# Reshaping a nanobody against an Escherichia coli glycosyltransferase

The surface this nanobody covers on an Escherichia coli glycosyltransferase centers on a strand, with a helix on either side and loops around them. It offers a mixture of backbone groups, charged side chains and hydrophobic patches.

Target sequence: MNDSSRSFSVLMSLYYKEDPVYLDSCFASLANQLLLPTEIVCVFDGPLNAELESVVFKWSEKLNITIVRLPVNVGLGNALNNGLAHCSFDIVARMDSDDICLPERFQKQIPLFLVIKTLYC

Starting nanobody: QVQLQESGGGLVQPGGSLRLSCAASGRSFSIYKASWFRQAPGKEREFVATAHWESGKTFYADSVQGRFTVSRDNAKNTVYLQMNSLKPEDTAVYYCAIHFWDDDYGGSFYWGQGTQVTVSS

In silico complex, binder last:
């Protein structure tokens, strides 16, 4: 059942040392979810190289990605706190840039979060 | 301080059309993303549509795909939601939201106050 109660944000942070091949696989796994994220908030924790930005912009064609650019690297925790302010939904799923999710991850997890509306790190 | 003003709501018969406006005013800013959400009585807020400035891409909830269109007027700093083929299920308070970049503080996320849309015979 697809209904409005399943709207959620994915929150992630990137910095200049991320591996663009892993990042590409991470986004591919998000695009392959049975329950697609309503939005992805992707924090650029300081300037990224052109290769990493190219991956993000490529996937922006298929995924609803919001880019939050921080002028300097502030560290994972601070970057995620900044990104949280840009999430449009109460349910926020954190994802590392090198995570690969099975297709059913959000289909199984999001209904559980509707009972517990808390931020996850 | 950014201020958002929605307008264009009202009462319309099924099959009718409305165009919602969201005018942004206040200090100088760069808008990255503008979104529309809605909330019907007794239901959770649901995503309707998003327009991204950098990519030029728009995303729509399945329930409105093909009937609603997001557009903008850059000269007026205004985002629009054209709603066609309206159904009683579209009855809700509609909210616009914007993300903007402030060079001093990174990004911010602002909500409008909402405008009522009622689709009834």
């Amino acid at each position: 059942m697809n209904d409005s109660s399943r709207s959620f944000s994915v929150l992630m942070s990137l910095y200049y040392k991320e591996d663009p091949v892993y990042l590409d696989s991470c986004f591919a796994s998000l695009a392959n979810q049975l329950l697609l994220p309503t939005e992805i908030v992707c924090v650029f924790d300081g300037p990224l190289n052109a290769e990493l930005e190219s991956v993000v912009f490529k996937w922006s064609e298929k995924l609803n990605i919001t880019i939050v650019r921080l002028p300097v690297n502030v560290g994972l925790g601070n970057a995620l706190n900044n990104g949280l302010a840009h999430c449009s939904f109460d349910i926020v799923a954190r994802m590392d840039s090198d995570d690969i999710c099975l297709p059913e991850r959000f289909q199984k997890q999001i209904p559980l979060f509707l009972v517990i509306k808390t931020l996850y790190c | 301080q950014v201020q958002l003003q929605e307008s264009g709501g009202g009462l319309v018969q099924p099959g009718g059309s409305l165009r919602l406006s969201c005018a942004a005013s206040g200090r100088s800013f760069s808008i990255y993303k503008a979104s529309w959400f809605r909330q019907a009585p007794g239901k959770e807020r649901e995503f309707v549509a998003t327009a991204h400035w950098e990519s030029g891409k728009t995303f729509y909830a399945d329930s409105v795909q093909g009937r609603f269109t997001v557009s903008r007027d850059n000269a007026k700093n205004t985002v629009y939601l054209q709603m066609n083929s309206l159904k009683p299920e579209d009855t809700a308070v509609y909210y616009c939201a914007i993300h903007f970049w402030d060079d001093d503080y990174g990004g911010s996320f602002y909500w409008g106050q909402g405008t009522q849309v009622t689709v009834s015979s």

Every structure here is computed, and every verdict on binding comes from a prediction about the interface, with nothing measured. Residues are numbered sequentially along each chain, without an antibody numbering scheme.

In the starting model, the binder's CDR1 residue Lys33 forms a salt bridge with target Glu39 and a hydrogen bond with target Thr66. CDR2 lies along the target from Glu61 to Asn64, while CDR3 meets target Ser88. The framework also takes part, with binder Phe37 against target Ser88 and Phe89, and binder Phe47 against target Thr38 and Phe89. All changes are in the binder, and each variant is compared with its parent, the best design up to that point.

1. What happens when CDR2 takes His52→Tyr, Glu54→Arg, Lys57→Glu and Phe59→Met together? The variant ranks far lower, and the parent stays. In the parent, His52 hydrogen-bonds to target Asn64, Lys57 forms a salt bridge with target Glu61, and Phe59 rests on target Lys62, Leu63 and Asn64. Reversing the charge at position 57 could turn attraction into repulsion, and methionine lacks the ring's flat face. The variant cannot be placed reliably on the target, so these reasons are inferences.

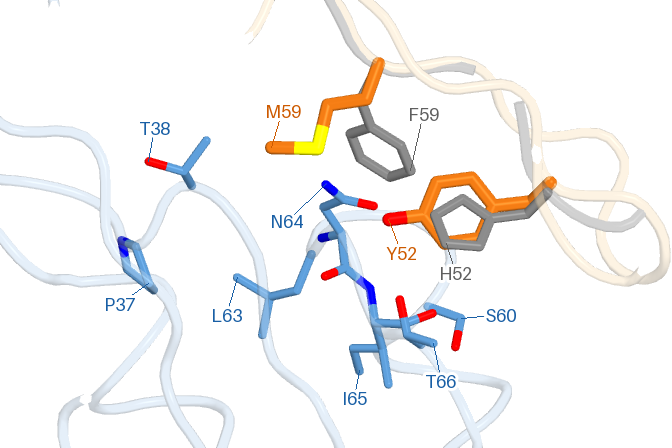
His52→Tyr and Phe59→Met are laid onto the parent's pose near target Leu63, Asn64 and Ile65, with old side chains gray, new ones orange and target residues blue. Here and below, any dashes link polar atoms that lie close in one sampled model; the text follows the consensus of the predictions, so the two can differ.

2. How does His52→Tyr fare alongside Phe59→His, Gly107→Trp and Ser108→Thr? The calculation strongly disfavors the set, and it is dropped. No dependable binding geometry emerges. Histidine is more polar than the phenylalanine that covers the target's Lys62 to Asn64 stretch, and tryptophan adds great bulk where glycine only grazes target His86. Either might contribute, as might disturbing the hydrogen bond from binder position 52.

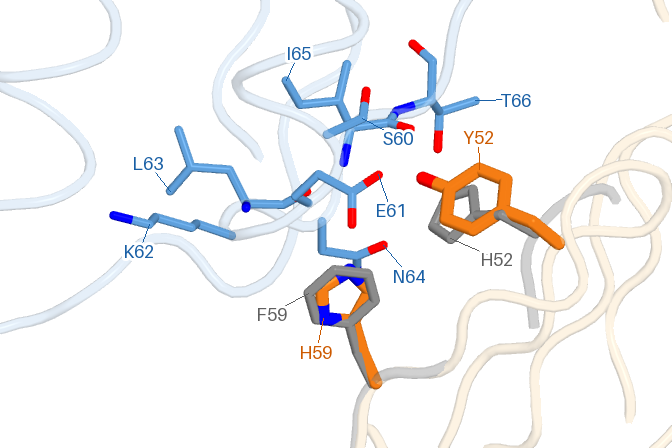
Phe59→His and His52→Tyr are superimposed on the parent's pose beside target Ser60 through Thr66.

3. What comes of Ser55→Thr, Gly106→Tyr and Ser108→Tyr? The modelled interaction gets weaker, so the parent is kept. None of the original residues holds a steady contact with the target, and the variant's placement is uncertain. The contacts therefore do not explain this result.

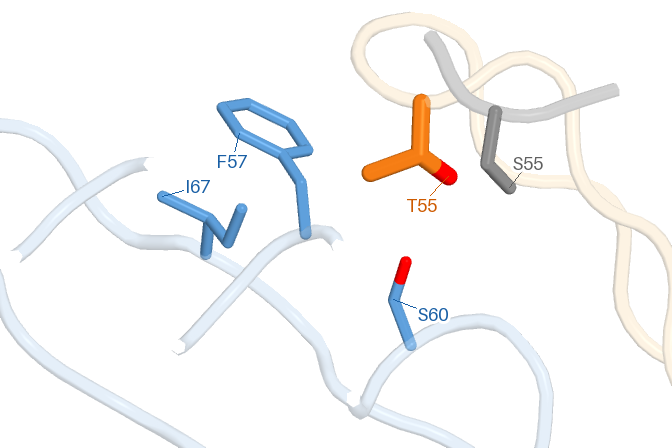
Ser55→Thr is shown with target Phe57, Ser60 and Ile67.

4. Where does a variant with His52→Tyr, Gly107→Tyr and Phe109→Gln rank? It falls far below the parent and is set aside. The model finds no trustworthy arrangement for it. Glutamine replaces a ring that lies against target Ser88 with a flexible polar group, and tyrosine may be too long to reproduce histidine's bond to target Asn64. Since His52→Tyr always has company, its own effect is unknown.

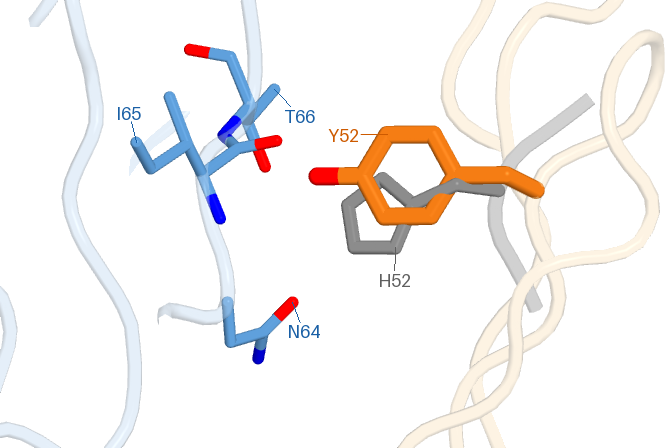
His52→Tyr is placed on the parent's pose next to target Asn64, Ile65 and Thr66.

5. What if the changes stay within CDR3, as Trp101→Phe, Ser108→Met and Phe109→Val? They are predicted to be very harmful and are not kept. Of the three parent residues, only Phe109 has a steady partner, target Ser88. A short, branched valine may fail to cover the same surface, although the variant's position is too uncertain to confirm this.

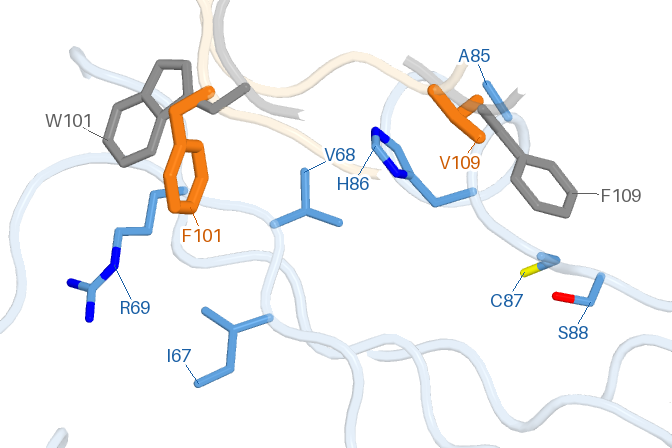
Phe109→Val and Trp101→Phe appear with target Ile67 to Arg69 and Ala85 to Ser88.

6. How does the calculation treat Glu54→Ala, Lys57→Asn, Phe59→His and Trp101→Gln? It ranks them much lower, leaving the parent in place. Neutral asparagine cannot keep the salt bridge to target Glu61, and histidine again replaces the ring over target Lys62 to Asn64. Disturbing two neighboring contacts at once is a plausible cause, but there is no reliable complex to inspect.

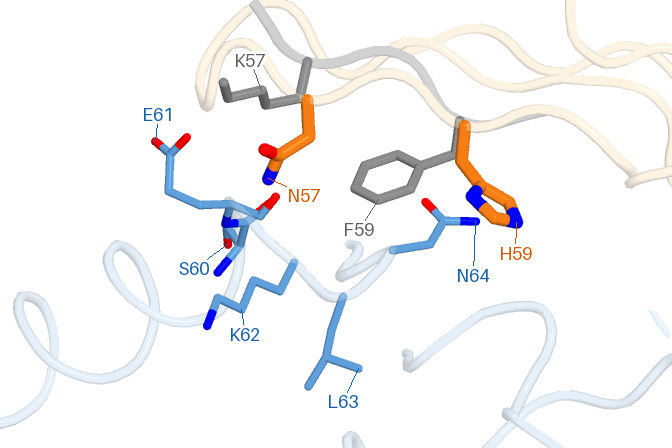
Phe59→His and Lys57→Asn are overlaid on the parent's pose along target Ser60 to Asn64.

7. Do Thr50→Ile, Lys57→Ser, Ser108→Asn and Phe109→Ile help or hurt? The modelled interaction becomes far weaker, and the variant is discarded. Binder Thr50 only brushes target Asn64, so the more obvious suspects are the removal of the charge facing target Glu61 and of the ring on target Ser88. The prediction does not settle where the new side chains sit.

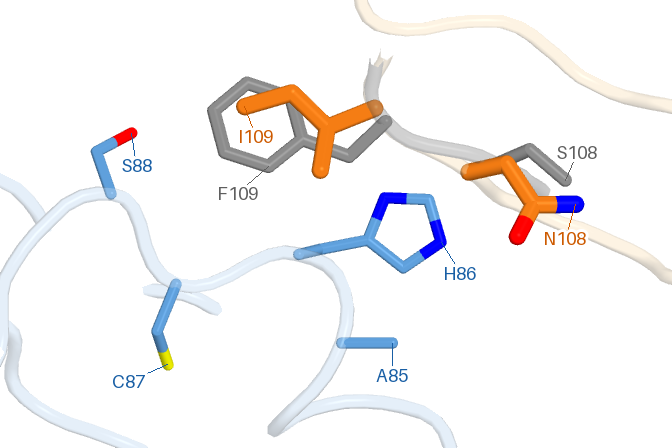
Phe109→Ile and Ser108→Asn are laid onto the parent's pose by target Ala85 to Ser88.

8. What follows from His52→Asn, Ser55→Thr, Trp101→Tyr and Gly107→Ala? This variant ranks far higher and becomes the parent. Binder Asn52 trades histidine's bond to target Asn64 for one to the backbone of target Ile65. Where their predecessors have no steady contact, Thr55 lies against target Phe57 and Ser60, and Tyr101 against target Arg69. Binder Ala107 hydrogen-bonds through its backbone to target His86, which glycine only grazes. Elsewhere, binder Lys33 gains a hydrogen bond to target Asn64, binder Arg45 gains one to the backbone of target Ser88, and binder Glu54 settles on target Ile67, though binder Phe47 leaves target Phe89. A short amide suits an accessible backbone, and threonine's extra methyl suits an aromatic neighbor. Together the changes seem to seat the binder better, but none can be credited alone.

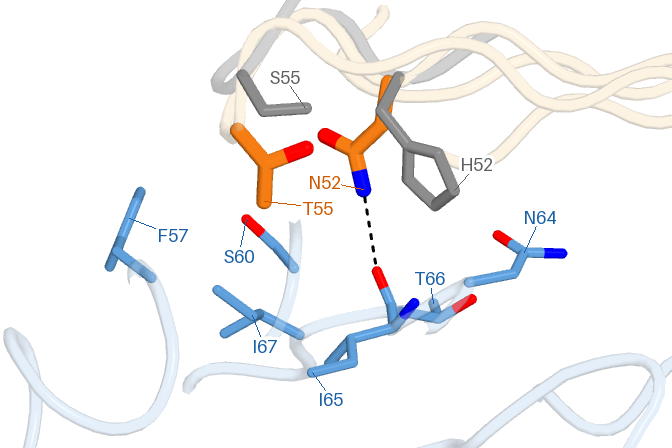
His52→Asn and Ser55→Thr are shown with target Phe57, Ser60 and Asn64 to Ile67.

9. How does this parent respond to Thr50→Gln, Phe59→Ser, Ala107→Gly and Phe109→Tyr? The combination is heavily disfavored by the calculation and goes no further. It yields no convincing placement. Serine is too small to replace the ring over target Lys62 to Asn64, and glycine may loosen the backbone that bonds to target His86. Tyrosine also adds a hydroxyl to a ring resting on that same histidine.

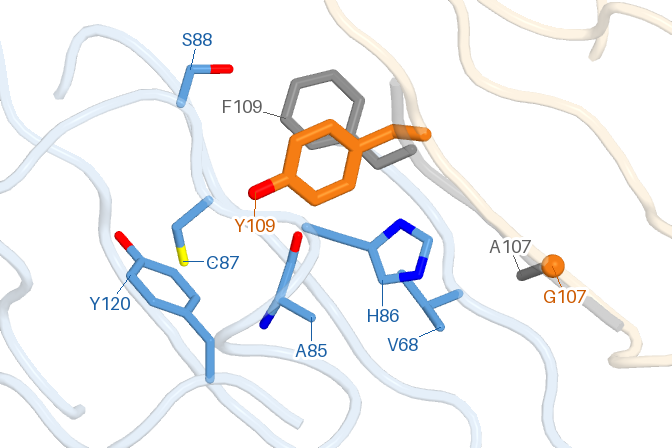
Phe109→Tyr and Ala107→Gly are set on the parent's pose near target Val68, His86 and Ser88.

10. What is the effect of Asp104→Ser, Tyr105→Gly and Ser108→Tyr in CDR3? They are predicted to be helpful, and all three are carried forward. Binder position 104 still has no steady contact, Gly105 comes just within reach of target Arg69 and Pro71, and Tyr108 skims target His86 as the serine does. Binder Lys57 even loses its packing against target Ser60. These contacts do not account for the gain, which may involve the loop's shape or charge.

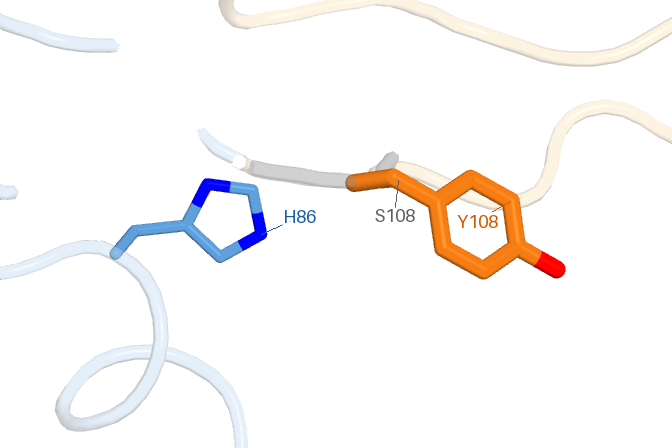
Ser108→Tyr is drawn beside target His86.

11. Which way do Lys57→Gly, Ala107→Ser and Phe109→Pro move the ranking? They send it sharply lower, and the parent stands. Glycine gives up the packing and salt bridge with target Glu61. Proline hardly reaches target His86, whereas phenylalanine covers both it and target Ser88. Binder Glu54 also slips off target Ile67. Binder Ser107 keeps the backbone hydrogen bond to target His86, so the other two changes look the likelier causes.

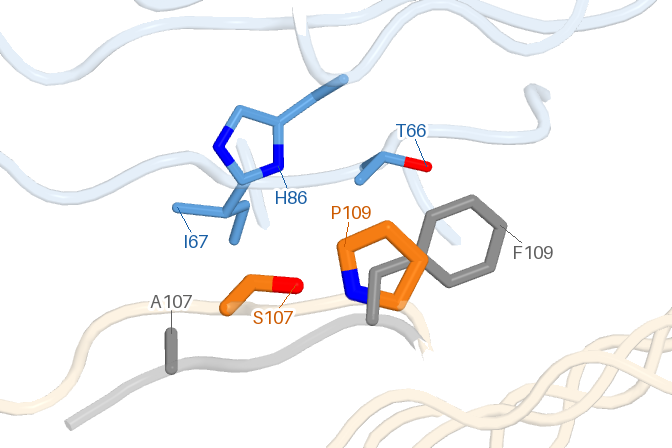
Ala107→Ser and Phe109→Pro appear near target Thr66, Ile67 and His86, with the parent laid onto the variant's pose.

12. What do Tyr32→His, Phe59→Trp, Tyr101→Leu and Phe109→Leu do together? They make the modelled interaction much weaker and are rejected. In CDR1, His32 lacks tyrosine's hydrogen bond to the backbone of target Ile67. Binder Leu101 loses target Arg69, and binder Leu109 keeps target His86 but not Ser88. The bond from binder Lys33 to target Asn64 and the packing of binder Glu54 on target Ile67 also go. Binder Trp59 retains the old ring's contacts and adds target Glu61, yet this apparently cannot offset the losses.

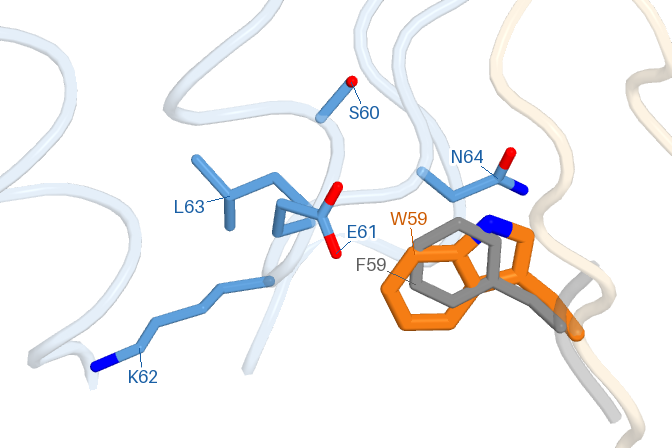
Phe59→Trp is shown against target Ser60 through Asn64.

13. How does a variant carrying Tyr32→Trp, Lys57→Tyr, Ala107→Arg and Phe109→Leu compare? It ranks far lower, so nothing is retained. Each change alters a residue with a steady target partner: Ile67 for the tyrosine, Glu61 for the lysine, and His86 for both the alanine and the phenylalanine. A long arginine might crowd that histidine, but with the binder's orientation unresolved, this is conjecture.

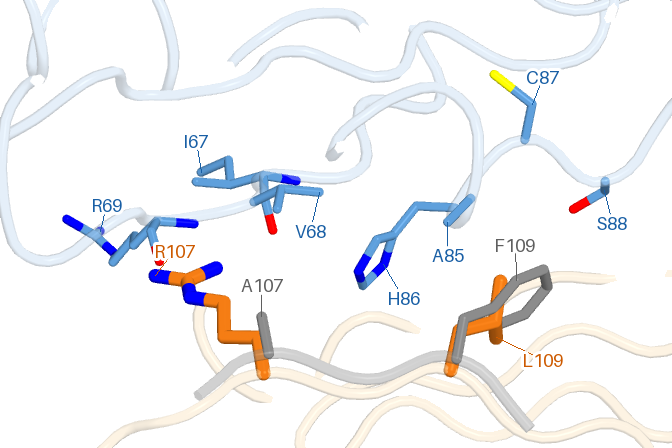
Ala107→Arg and Phe109→Leu are superimposed on the parent's pose near target Ile67 to Arg69 and Ala85 to Ser88.

14. What about Tyr32→Ala, Glu54→Asp and Ala107→His? The set is predicted to be very harmful, and the parent remains. Binder His107 keeps its backbone bond, adds hydrogen bonds to target His86 and the backbone of target Ile67, and presses against target Val68 and His86. However, binder Ala32 loses tyrosine's bond to the strand, and the shorter Asp54 gives up both the salt bridge to target Arg69 and firm packing on target Ile67. Those losses may outweigh a single well-connected side chain.

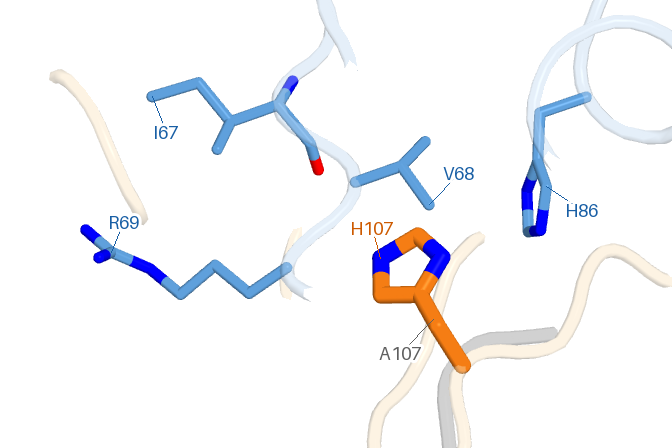
Ala107→His is drawn among target Ile67, Val68, Arg69 and His86.

15. Where do Tyr32→Trp, Asn52→Gly and Thr55→Val lead? The calculation disfavors them, and they are left behind. Binder Trp32 spreads over target Thr66, Ile67, Val68 and His86 but lacks tyrosine's backbone bond, while Gly52 loses the bond to target Ile65. Binder Val55 keeps target Phe57 and exchanges target Ser60 for Ile67. Binder Lys33 picks up the backbone of target Ile65, but binder Glu54 leaves target Ile67 and binder Lys57 loses its salt bridge. Extra hydrophobic contact seems a poor trade for these polar links.

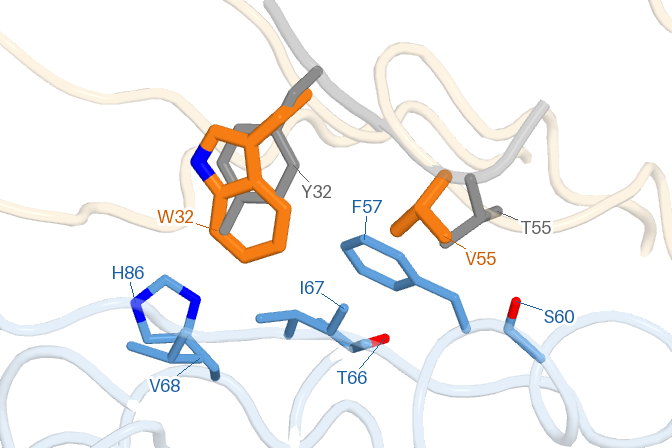
Tyr32→Trp and Thr55→Val appear with target Phe57, Ser60, Thr66 to Val68 and His86.

16. What results from Gly56→Ser, Lys57→Thr and Gly106→Trp? The modelled interaction gets stronger, and all three changes are kept. Binder Trp106 lies across target Leu70, Pro71 and Val72, where glycine has no steady contact. Binder Thr57 rests on target Ser60 in place of lysine's packing and salt bridge with target Glu61, and position 56 still has no steady partner. A broad ring on a hydrophobic patch is the likeliest source of the gain, although no variant isolates it.

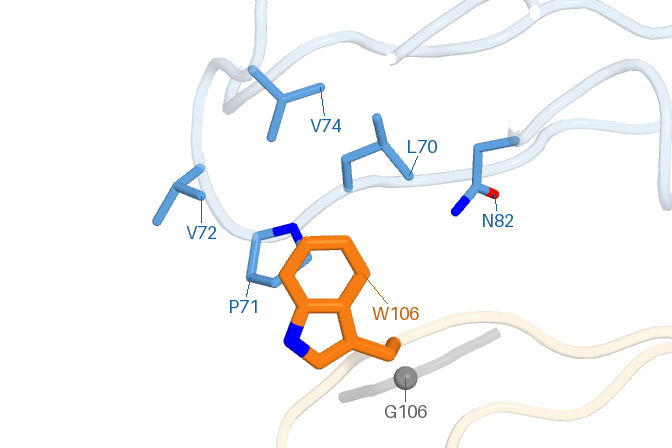
Gly106→Trp is shown with target Leu70, Pro71, Val72, Val74 and Asn82.

Variant 16 is the best design overall and ranks far higher than the start. It combines the changes from variants 8, 10 and 16.

Final nanobody: QVQLQESGGGLVQPGGSLRLSCAASGRSFSIYKASWFRQAPGKEREFVATANWETSTTFYADSVQGRFTVSRDNAKNTVYLQMNSLKPEDTAVYYCAIHFYDDSGWAYFYWGQGTQVTVSS

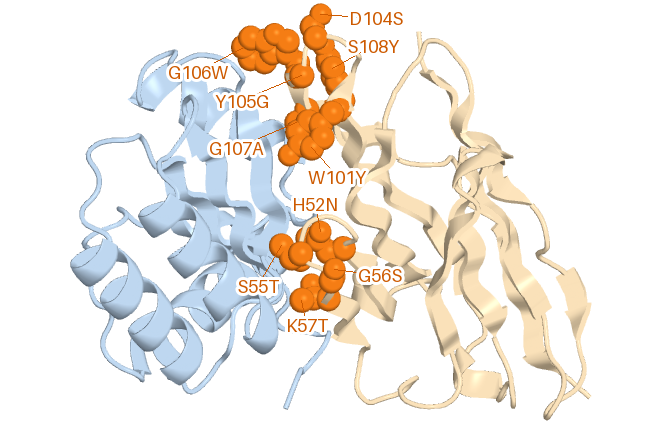
The whole final complex shows the target in pale blue and the binder in pale orange, with side chains that differ from the start as orange spheres.

The predictions favor a binder that hydrogen-bonds along the target's strand. Binder Tyr32 reaches the backbone of target Ile67, the short amide of binder Asn52 reaches that of target Ile65, and binder Lys33 bonds to target Asn64, Ile65 and Thr66. Target Arg69 is met by a glutamate at binder position 54 and a tyrosine ring at 101.

Around the strand, they favor aromatic packing: binder Phe59 on target Lys62 to Asn64, binder Trp106 on target Leu70 to Val72, and binder Phe109 and His99 on target His86. Compact side chains suit other sites, with threonines at binder positions 55 and 57 beside target Ser60, and alanine at 107, whose backbone bonds to target His86. The binder's framework completes the interface, with Phe37, Arg45 and Trp111 at target Ser88 and Phe47 at target Thr38.

The calculation disfavors every variant that replaces binder Tyr32, Phe59 or Phe109, puts tyrosine or glycine at 52, or puts a bulky residue at 107. Because those changes all come in groups, they are cautions rather than proven individual causes. The salt bridge to target Glu61 can be given up in at least one setting, whereas trading hydrogen bonds to the strand for more bulk is not predicted to pay.